# Side-chain substitutions in a minibinder against a Terrilactibacillus DUF1499 protein

The starting design is an 87-residue helical minibinder that lies across a loop-rich face of its target, a DUF1499 domain-containing protein from Terrilactibacillus. All structures and outcomes described here are computed, and none comes from an assay.

Target: MKENGQVDFGVNNGQLLPCSKWPNGVSTDHRDPNRRMVPLSYKEVSMDTANSYLQDVLSTIPKTTIKVNDGHYVHVEYKTPILNLPHDAEFYFDEDKKILQFRSVSRVGIADFGMNKRWLQAVYSRLLKKLTIHHINHEDGGSVG

Starting design: DLPEELAREVREIRERVRREYPGLSLEERLEAFEQEALKAADRIVRRERRENGDDEDDEDDWSAAAKLLEQSPEALEIAAEFAKSRQ

Predicted complex (target, then binder):
Amino acid sequence: MKENGQVDFGVNNGQLLPCSKWPNGVSTDHRDPNRRMVPLSYKEVSMDTANSYLQDVLSTIPKTTIKVNDGHYVHVEYKTPILNLPHDAEFYFDEDKKILQFRSVSRVGIADFGMNKRWLQAVYSRLLKKLTIHHINHEDGGSVG
Amino acid sequence: DLPEELAREVREIRERVRREYPGLSLEERLEAFEQEALKAADRIVRRERRENGDDEDDEDDWSAAAKLLEQSPEALEIAAEFAKSRQ
């Protein structure tokens, strides 16, 4: 974490880098439970299929650009719908656990007022729907609590 | 109508952001303003879905709320005015 709420991007020791101390980020391993989300299981499909579904989902969200995709790690820039405020999101496919870790942070300001979580929930919902449809076509699915 | 209802909410949001965040930078006030506007749009969309009996599987909050905001010329005008306050 850098001064003024700036954060580095990437993966270290199988984890996305931590959010800043400011309330301007949400992640699957956030220290604050109010800013933590549950990782998404993809154990029913290959990592390549899950990555392809993520790419499809991201293509449905306006003002969203994939900056990096090396198969395990995806870095996305997105902008808010009206005022074009810049955000960064990251997705990491943890093949050992077959879970998708993710993080979204505001590029400007020290508070996100819920914007990061709102965007991640949209991605999460759409991706879960694709994974559920895939599972139904190949075998029965279970729910994750 | 829904765009007019949203515009009324957005006018209220502008005044609330000024009152509650007087020491924030312009960029921080813009973030607060837009998120509150999206929340207002989301509430309107969710209410309309319940009243019409629609399921939510076809469209999530991000897309529907953004669409309603884009359909509200007055809300967009207020946002543009708020964004220009720096210069």

The binder's second helix runs along the target's Thr80 to Leu85 segment and the loop bearing Phe113. Its third helix approaches the target's Pro81 and the helix carrying Arg118, Trp119 and Arg126. Each design is compared with the parent sequence, meaning the best so far.

## 1. Glu34 to Arg

Changing Glu34 to Arg is predicted to weaken binding greatly. In the second helix, the glutamate hydrogen-bonds to the target's Thr80 and the backbone of Ile82 and Leu83. The variant cannot be placed reliably, perhaps because arginine is too long for this niche and cannot accept those bonds.

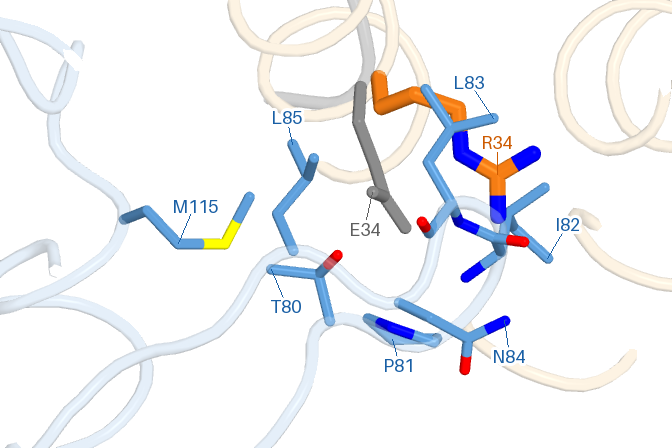
Glu34 to Arg, overlaid on the parent's pose near the target's Thr80 to Leu85, with the old side chain gray, the new orange and target residues blue. In every panel, a dashed line is a polar contact in that particular model; the discussion ignores those that don't recur across predictions.

## 2. Leu30 to Ile

Replacing Leu30 with Ile is predicted to be neutral. This second-helix position keeps the target's Leu83 but loses Leu85, suggesting some latitude in hydrophobic shape.

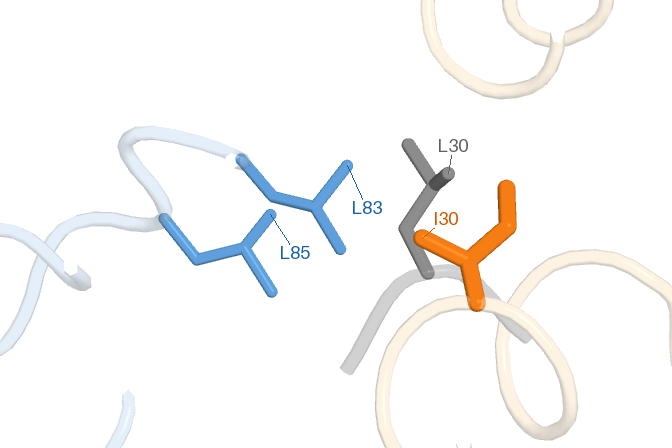
Leu30 to Ile beside the target's Leu83 and Leu85.

## 3. Glu34 to Phe

With Glu34 changed to Phe, the design ranks far worse. The ring meets the target's Ile82 and Leu83, but gives up the hydrogen bonds and the contacts with Thr80 and Met115. It is probably too bulky and rigid to settle in.

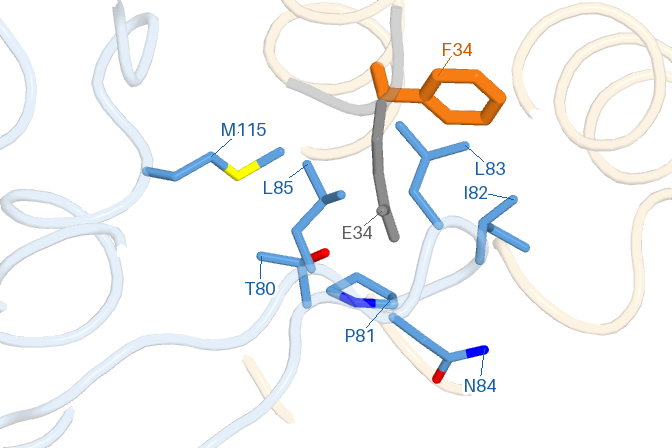
Glu34 to Phe near the target's Thr80, Ile82 and Leu83.

## 4. Ala32 to Leu, Glu34 to Met, Lys39 to Met and Asp57 to Tyr

Together, these substitutions are predicted to destabilize the complex severely. In the parent, Ala32 rests against the target's Phe113 and Glu34 fills its niche, while Lys39 and Asp57 only graze the target. No dependable pose emerges, and the cause cannot be isolated.

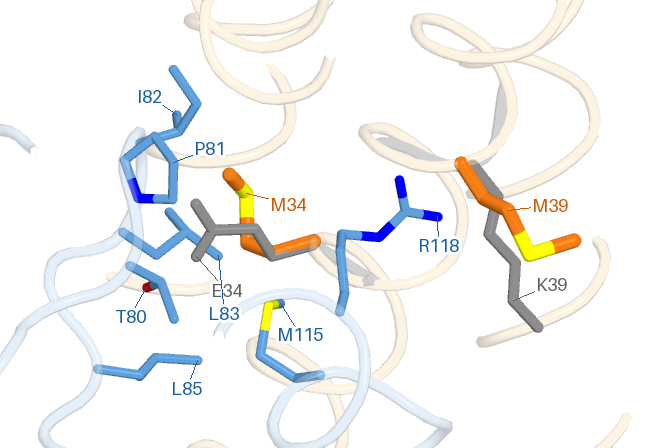
Glu34 to Met and Lys39 to Met, overlaid on the parent's pose near the target's Ile82, Met115 and Arg118.

## 5. Leu24 to Ser

Substituting Ser for Leu24 is expected to give a weaker binder. From the loop before the second helix, leucine covers the target's Phe113, whereas serine makes no lasting contact. The binder's Glu28 and Gln35 also lose backbone hydrogen bonds to the target, suggesting that this edge loosens.

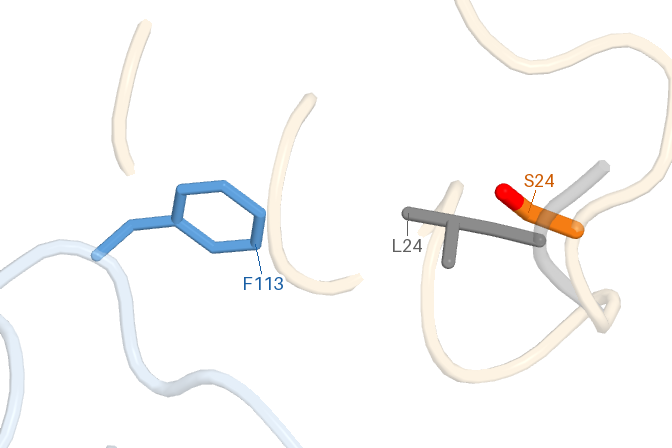
Leu24 to Ser beside the target's Phe113.

## 6. Leu24 to Ile

Leu24 to Ile leaves predicted binding about unchanged. Isoleucine only brushes the target's Phe113, but the binder's Glu28 now contacts the ring. Given the serine result, hydrophobic bulk seems to matter more here than exact shape.

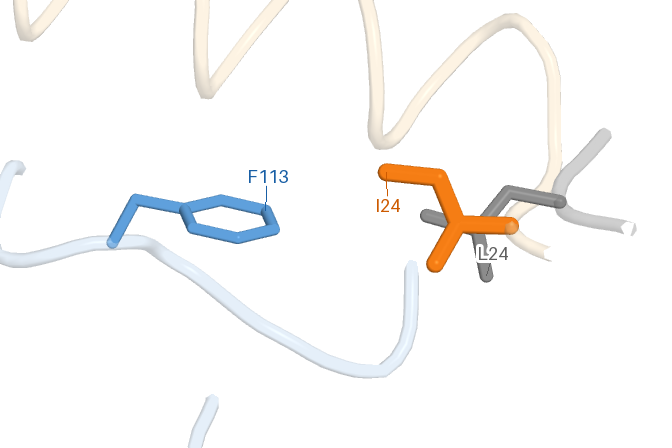
Leu24 to Ile beside the target's Phe113.

## 7. Gln35 to Ala

Shortening Gln35 to Ala is predicted to strengthen binding. In the second helix, glutamine hydrogen-bonds to the backbone of the target's Phe113 and Gly114 and touches Met115. Alanine keeps only a nonpolar contact with Phe113, while the binder's Trp62 gains the target's Tyr78. A small side chain may let the helix seat more comfortably. This design becomes the parent sequence.

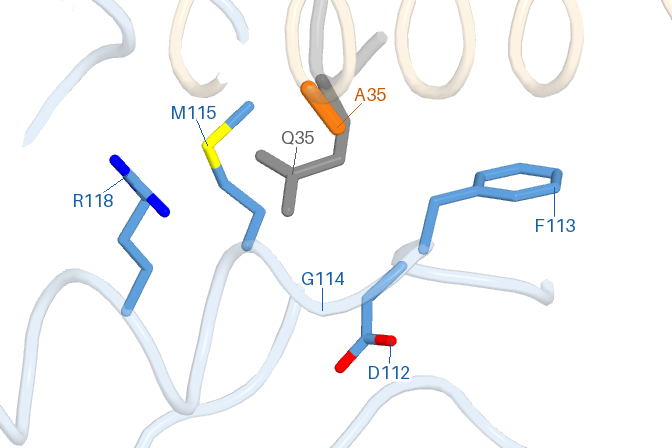
Gln35 to Ala near the target's Phe113, Gly114 and Met115.

## 8. Arg19 to Lys, Tyr21 to Gly, Glu31 to Ala and Leu69 to Pro

This combination is predicted to be strongly deleterious. Arg19 has no persistent target contact, but Tyr21 meets the target's Phe113, Glu31 its Leu85 and His87, and Leu69 its Ile82. The variant has no trustworthy pose. Lost contacts or a proline in the third helix could each be responsible.

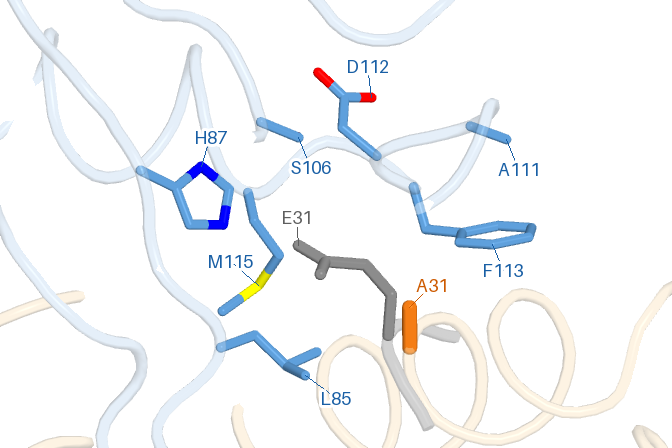
Glu31 to Ala near the target's Leu85, His87 and Phe113.

## 9. Glu34 to Leu

The design carrying Glu34 to Leu ranks about level with the parent. Leucine forfeits the hydrogen bonds but nestles among the target's Thr80, Pro81, Ile82, Leu83 and Met115. Meanwhile the binder's Glu70 gains a salt bridge to Lys63 and a hydrogen bond to the Ile82 backbone, which may compensate. Since arginine and phenylalanine fare badly, size appears more important than charge. Glu34 is retained.

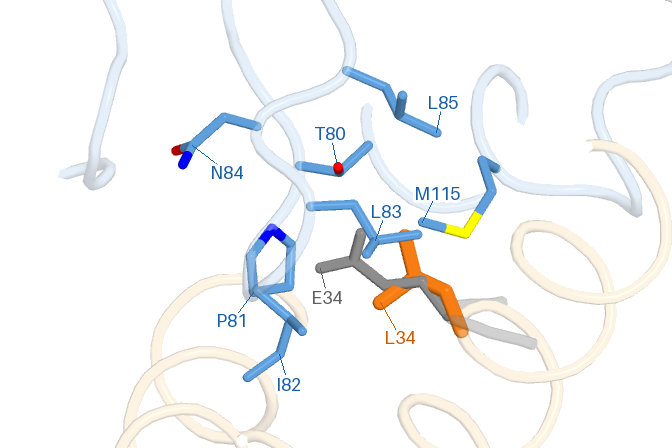
Glu34 to Leu among the target's Thr80, Pro81, Ile82, Leu83 and Met115.

## 10. Glu31 to Lys

Reversing the charge of Glu31 to Lys is predicted to stabilize the complex. This second-helix position keeps the target's Leu85 and Phe113, gains Met1, and trades a hydrogen bond to His87 for bonds to the Val108 and Ala111 backbone. Lysine plausibly suits the loop because its amine can donate to backbone carbonyls, and it avoids placing an acid beside the target's Asp112. The substitution is carried forward.

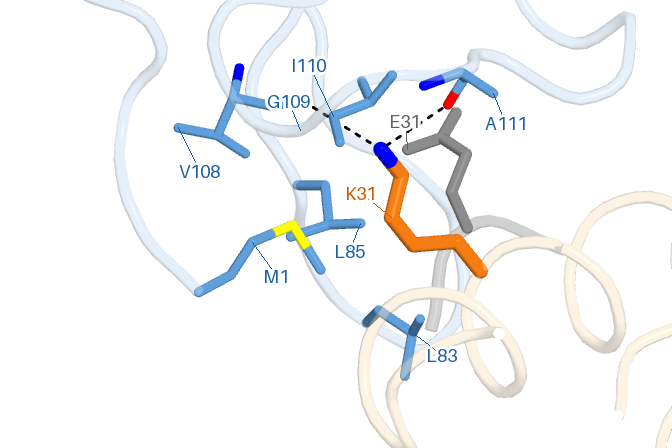
Glu31 to Lys near the target's Leu85, Val108 and Ala111.

## 11. Leu30 to Ala, Glu34 to Arg, Asp55 to Thr and Asp57 to Ala

A much weaker binder is expected from these substitutions. The modelled pose changes, leaving Arg34 near the like charge of the target's Arg35. Positions 30, 55 and 57 lose their faint contacts. Arg34 is a likely contributor, given design 1.

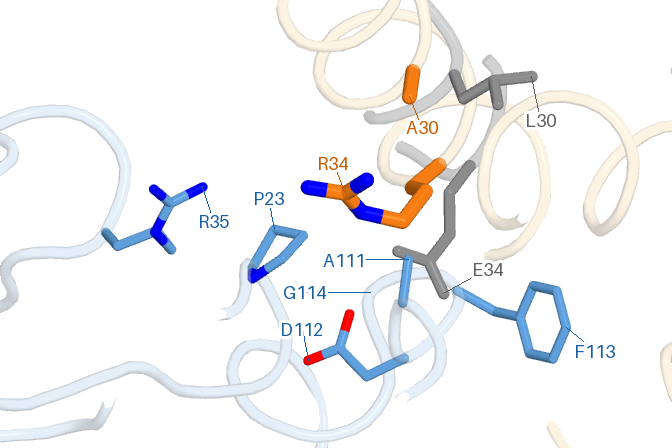
Glu34 to Arg and Leu30 to Ala, with the old binder overlaid on the new pose near the target's Pro23, Arg35 and Phe113.

## 12. Glu28 to Met

Exchanging Glu28 for Met is predicted to have little effect. Early in the second helix, glutamate only skims the target's loop around Ile110. Methionine lies against Phe113, but the binder's Leu24 loses that ring, so one contact may simply replace another.

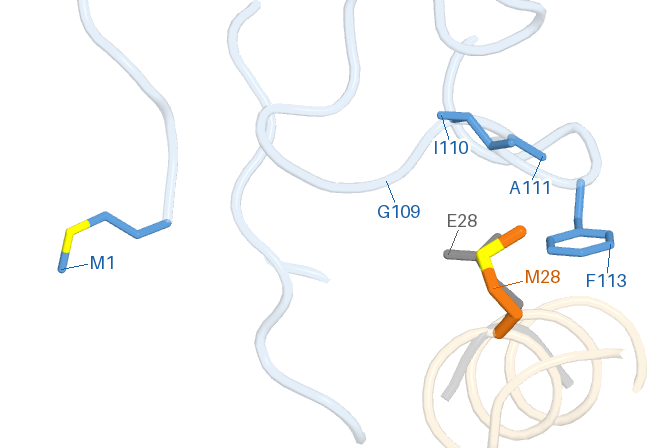
Glu28 to Met near the target's Ile110 and Phe113.

## 13. Lys31 to Ala, Leu38 to Phe, Lys39 to Glu and Asp58 to Glu

These substitutions are jointly predicted to weaken binding. Ala31 keeps the target's Phe113 but loses Leu85, Met1 and the backbone hydrogen bonds. Phe38 and Glu39 keep their predecessors' partners, while position 58 loses a backbone hydrogen bond to the target's Arg126. Removing Lys31 is a plausible but unisolated cause.

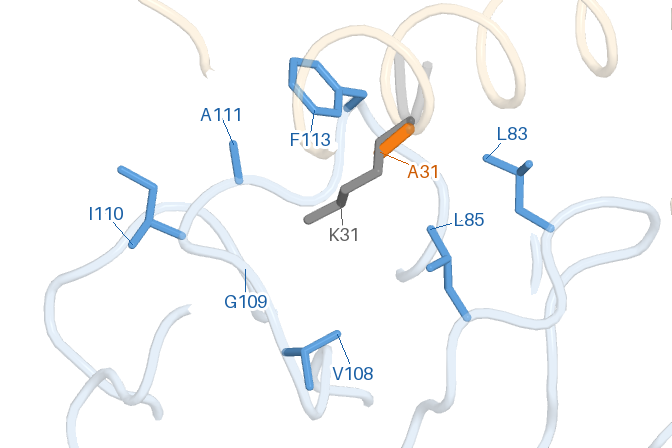
Lys31 to Ala near the target's Leu85, Val108, Ala111 and Phe113.

## 14. Leu30 to Met, Asp61 to Ser, Trp62 to Tyr and Ser63 to Val

This set is predicted to be beneficial. Met30 firms up a marginal contact with the target's Leu83. At the start of the third helix, Ser61 hydrogen-bonds to the target's Arg118, where aspartate had no steady partner. Tyr62 keeps Arg118 and Trp119 and exchanges Tyr78, Pro81 and Met115 for Ile61 and Ala122. Val63 gives up a hydrogen bond to the Thr60 backbone and lies against Ile61, Pro62 and Arg126. Better nonpolar fit may contribute, but no substitution can be credited alone. All four enter the parent sequence.

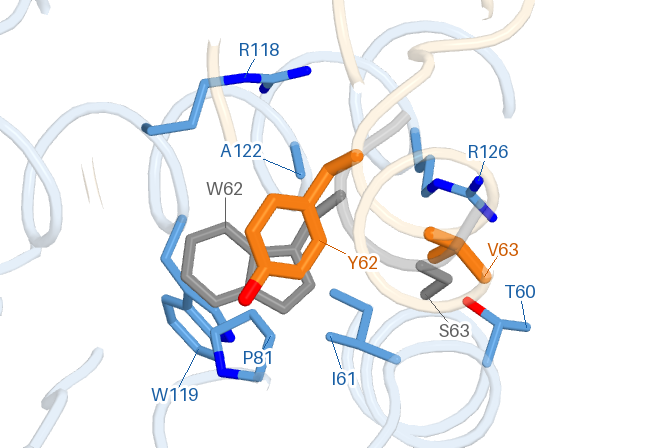
Trp62 to Tyr and Ser63 to Val near the target's Ile61, Arg118, Trp119 and Arg126.

## 15. Lys31 to Glu, Ser61 to Asp, Val63 to Ser and Ala79 to Gly

The design with these substitutions ranks far worse. Glu31 loses the bonds to the target's loop backbone, Asp61 loses Arg118, and Ser63 retains only Pro62. In the fourth helix, Gly79 largely withdraws from the target's Ile82. The result agrees with design 10, though the penalty cannot be apportioned.

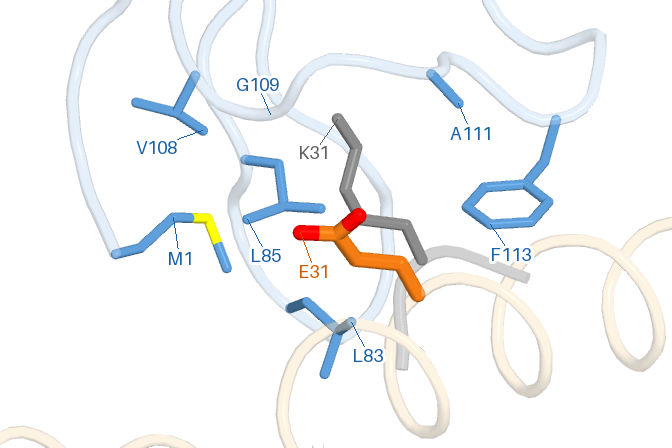
Lys31 to Glu near the target's Val108, Ala111 and Phe113.

## 16. Glu70 to Ile

Glu70 to Ile is predicted to destabilize the complex sharply. This third-helix glutamate rests against the target's Pro81, and the variant yields no reliable pose. That contact alone does not explain the loss, although a β-branched residue may suit the helix poorly.

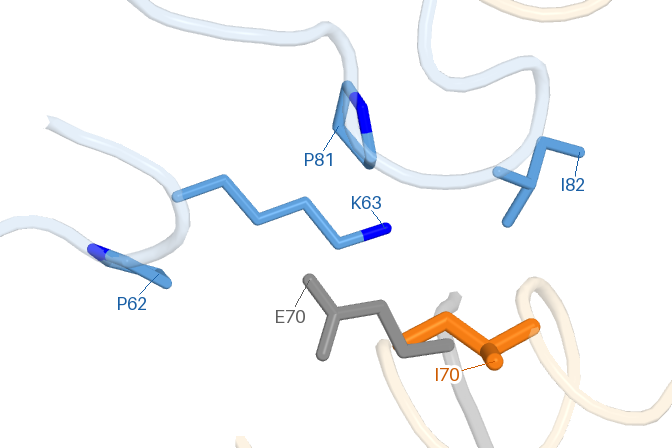
Glu70 to Ile, overlaid on the parent's pose near the target's Lys63, Pro81 and Ile82.

## 17. Glu27 to Ala

Trimming Glu27 to Ala is predicted to be neutral. Neither side chain at this second-helix position holds a target contact, so the parent sequence stands.

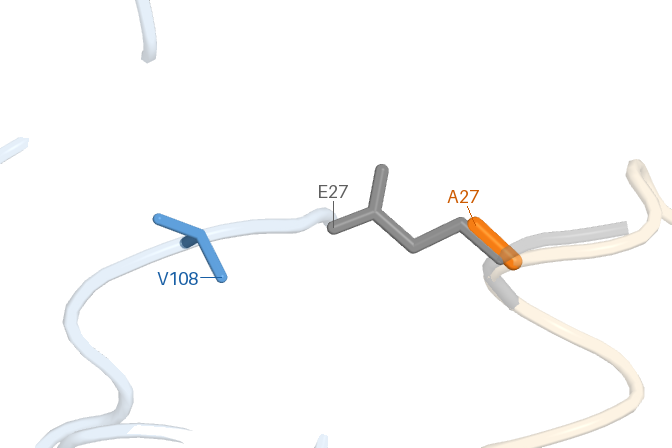
Glu27 to Ala near the target's Val108.

## The preferred design and what the target favors

Design 14 is the best overall and ranks far better than the start, with a confidently predicted interface. It carries Met30, Lys31, Ala35, Ser61, Tyr62 and Val63.

Final design: DLPEELAREVREIRERVRREYPGLSLEERMKAFEAEALKAADRIVRRERRENGDDEDDEDSYVAAAKLLEQSPEALEIAAEFAKSRQ

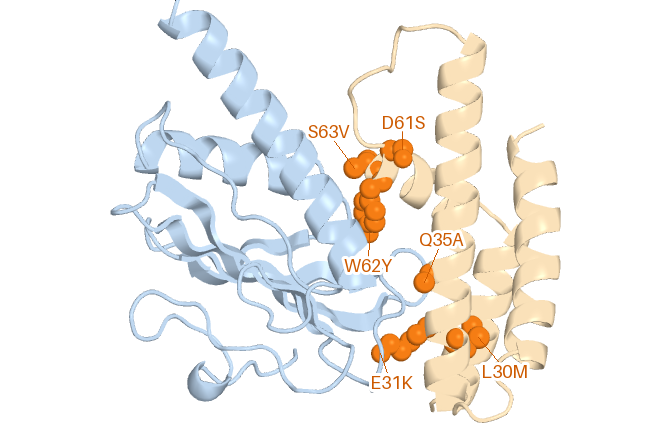
The final complex, with the target pale blue, the binder pale orange and side chains that differ from the start as orange spheres.

On the binder's second helix, the predictions favor Lys31 reaching the target's loop backbone, a small Ala35 against Phe113, and a medium-sized Glu or Leu at position 34, beside Thr80 to Leu83. Hydrophobic side chains suit positions 24 and 30, facing Phe113 and Leu83.

On the third helix, Ser61, Tyr62 and Val63 are favored as a group against the target's Ile61, Arg118 and Trp119, and Glu70 is best retained. The binder's acidic Asp42, Asp58, Glu59 and Asp60 form modelled salt bridges with the target's Arg118, Arg126 and Lys129, though their individual value is untested. Positions 27 and 28 appear tolerant. The predictions argue against Arg or Phe at 34, Ser at 24, Ile at 70 and a return to Glu at 31.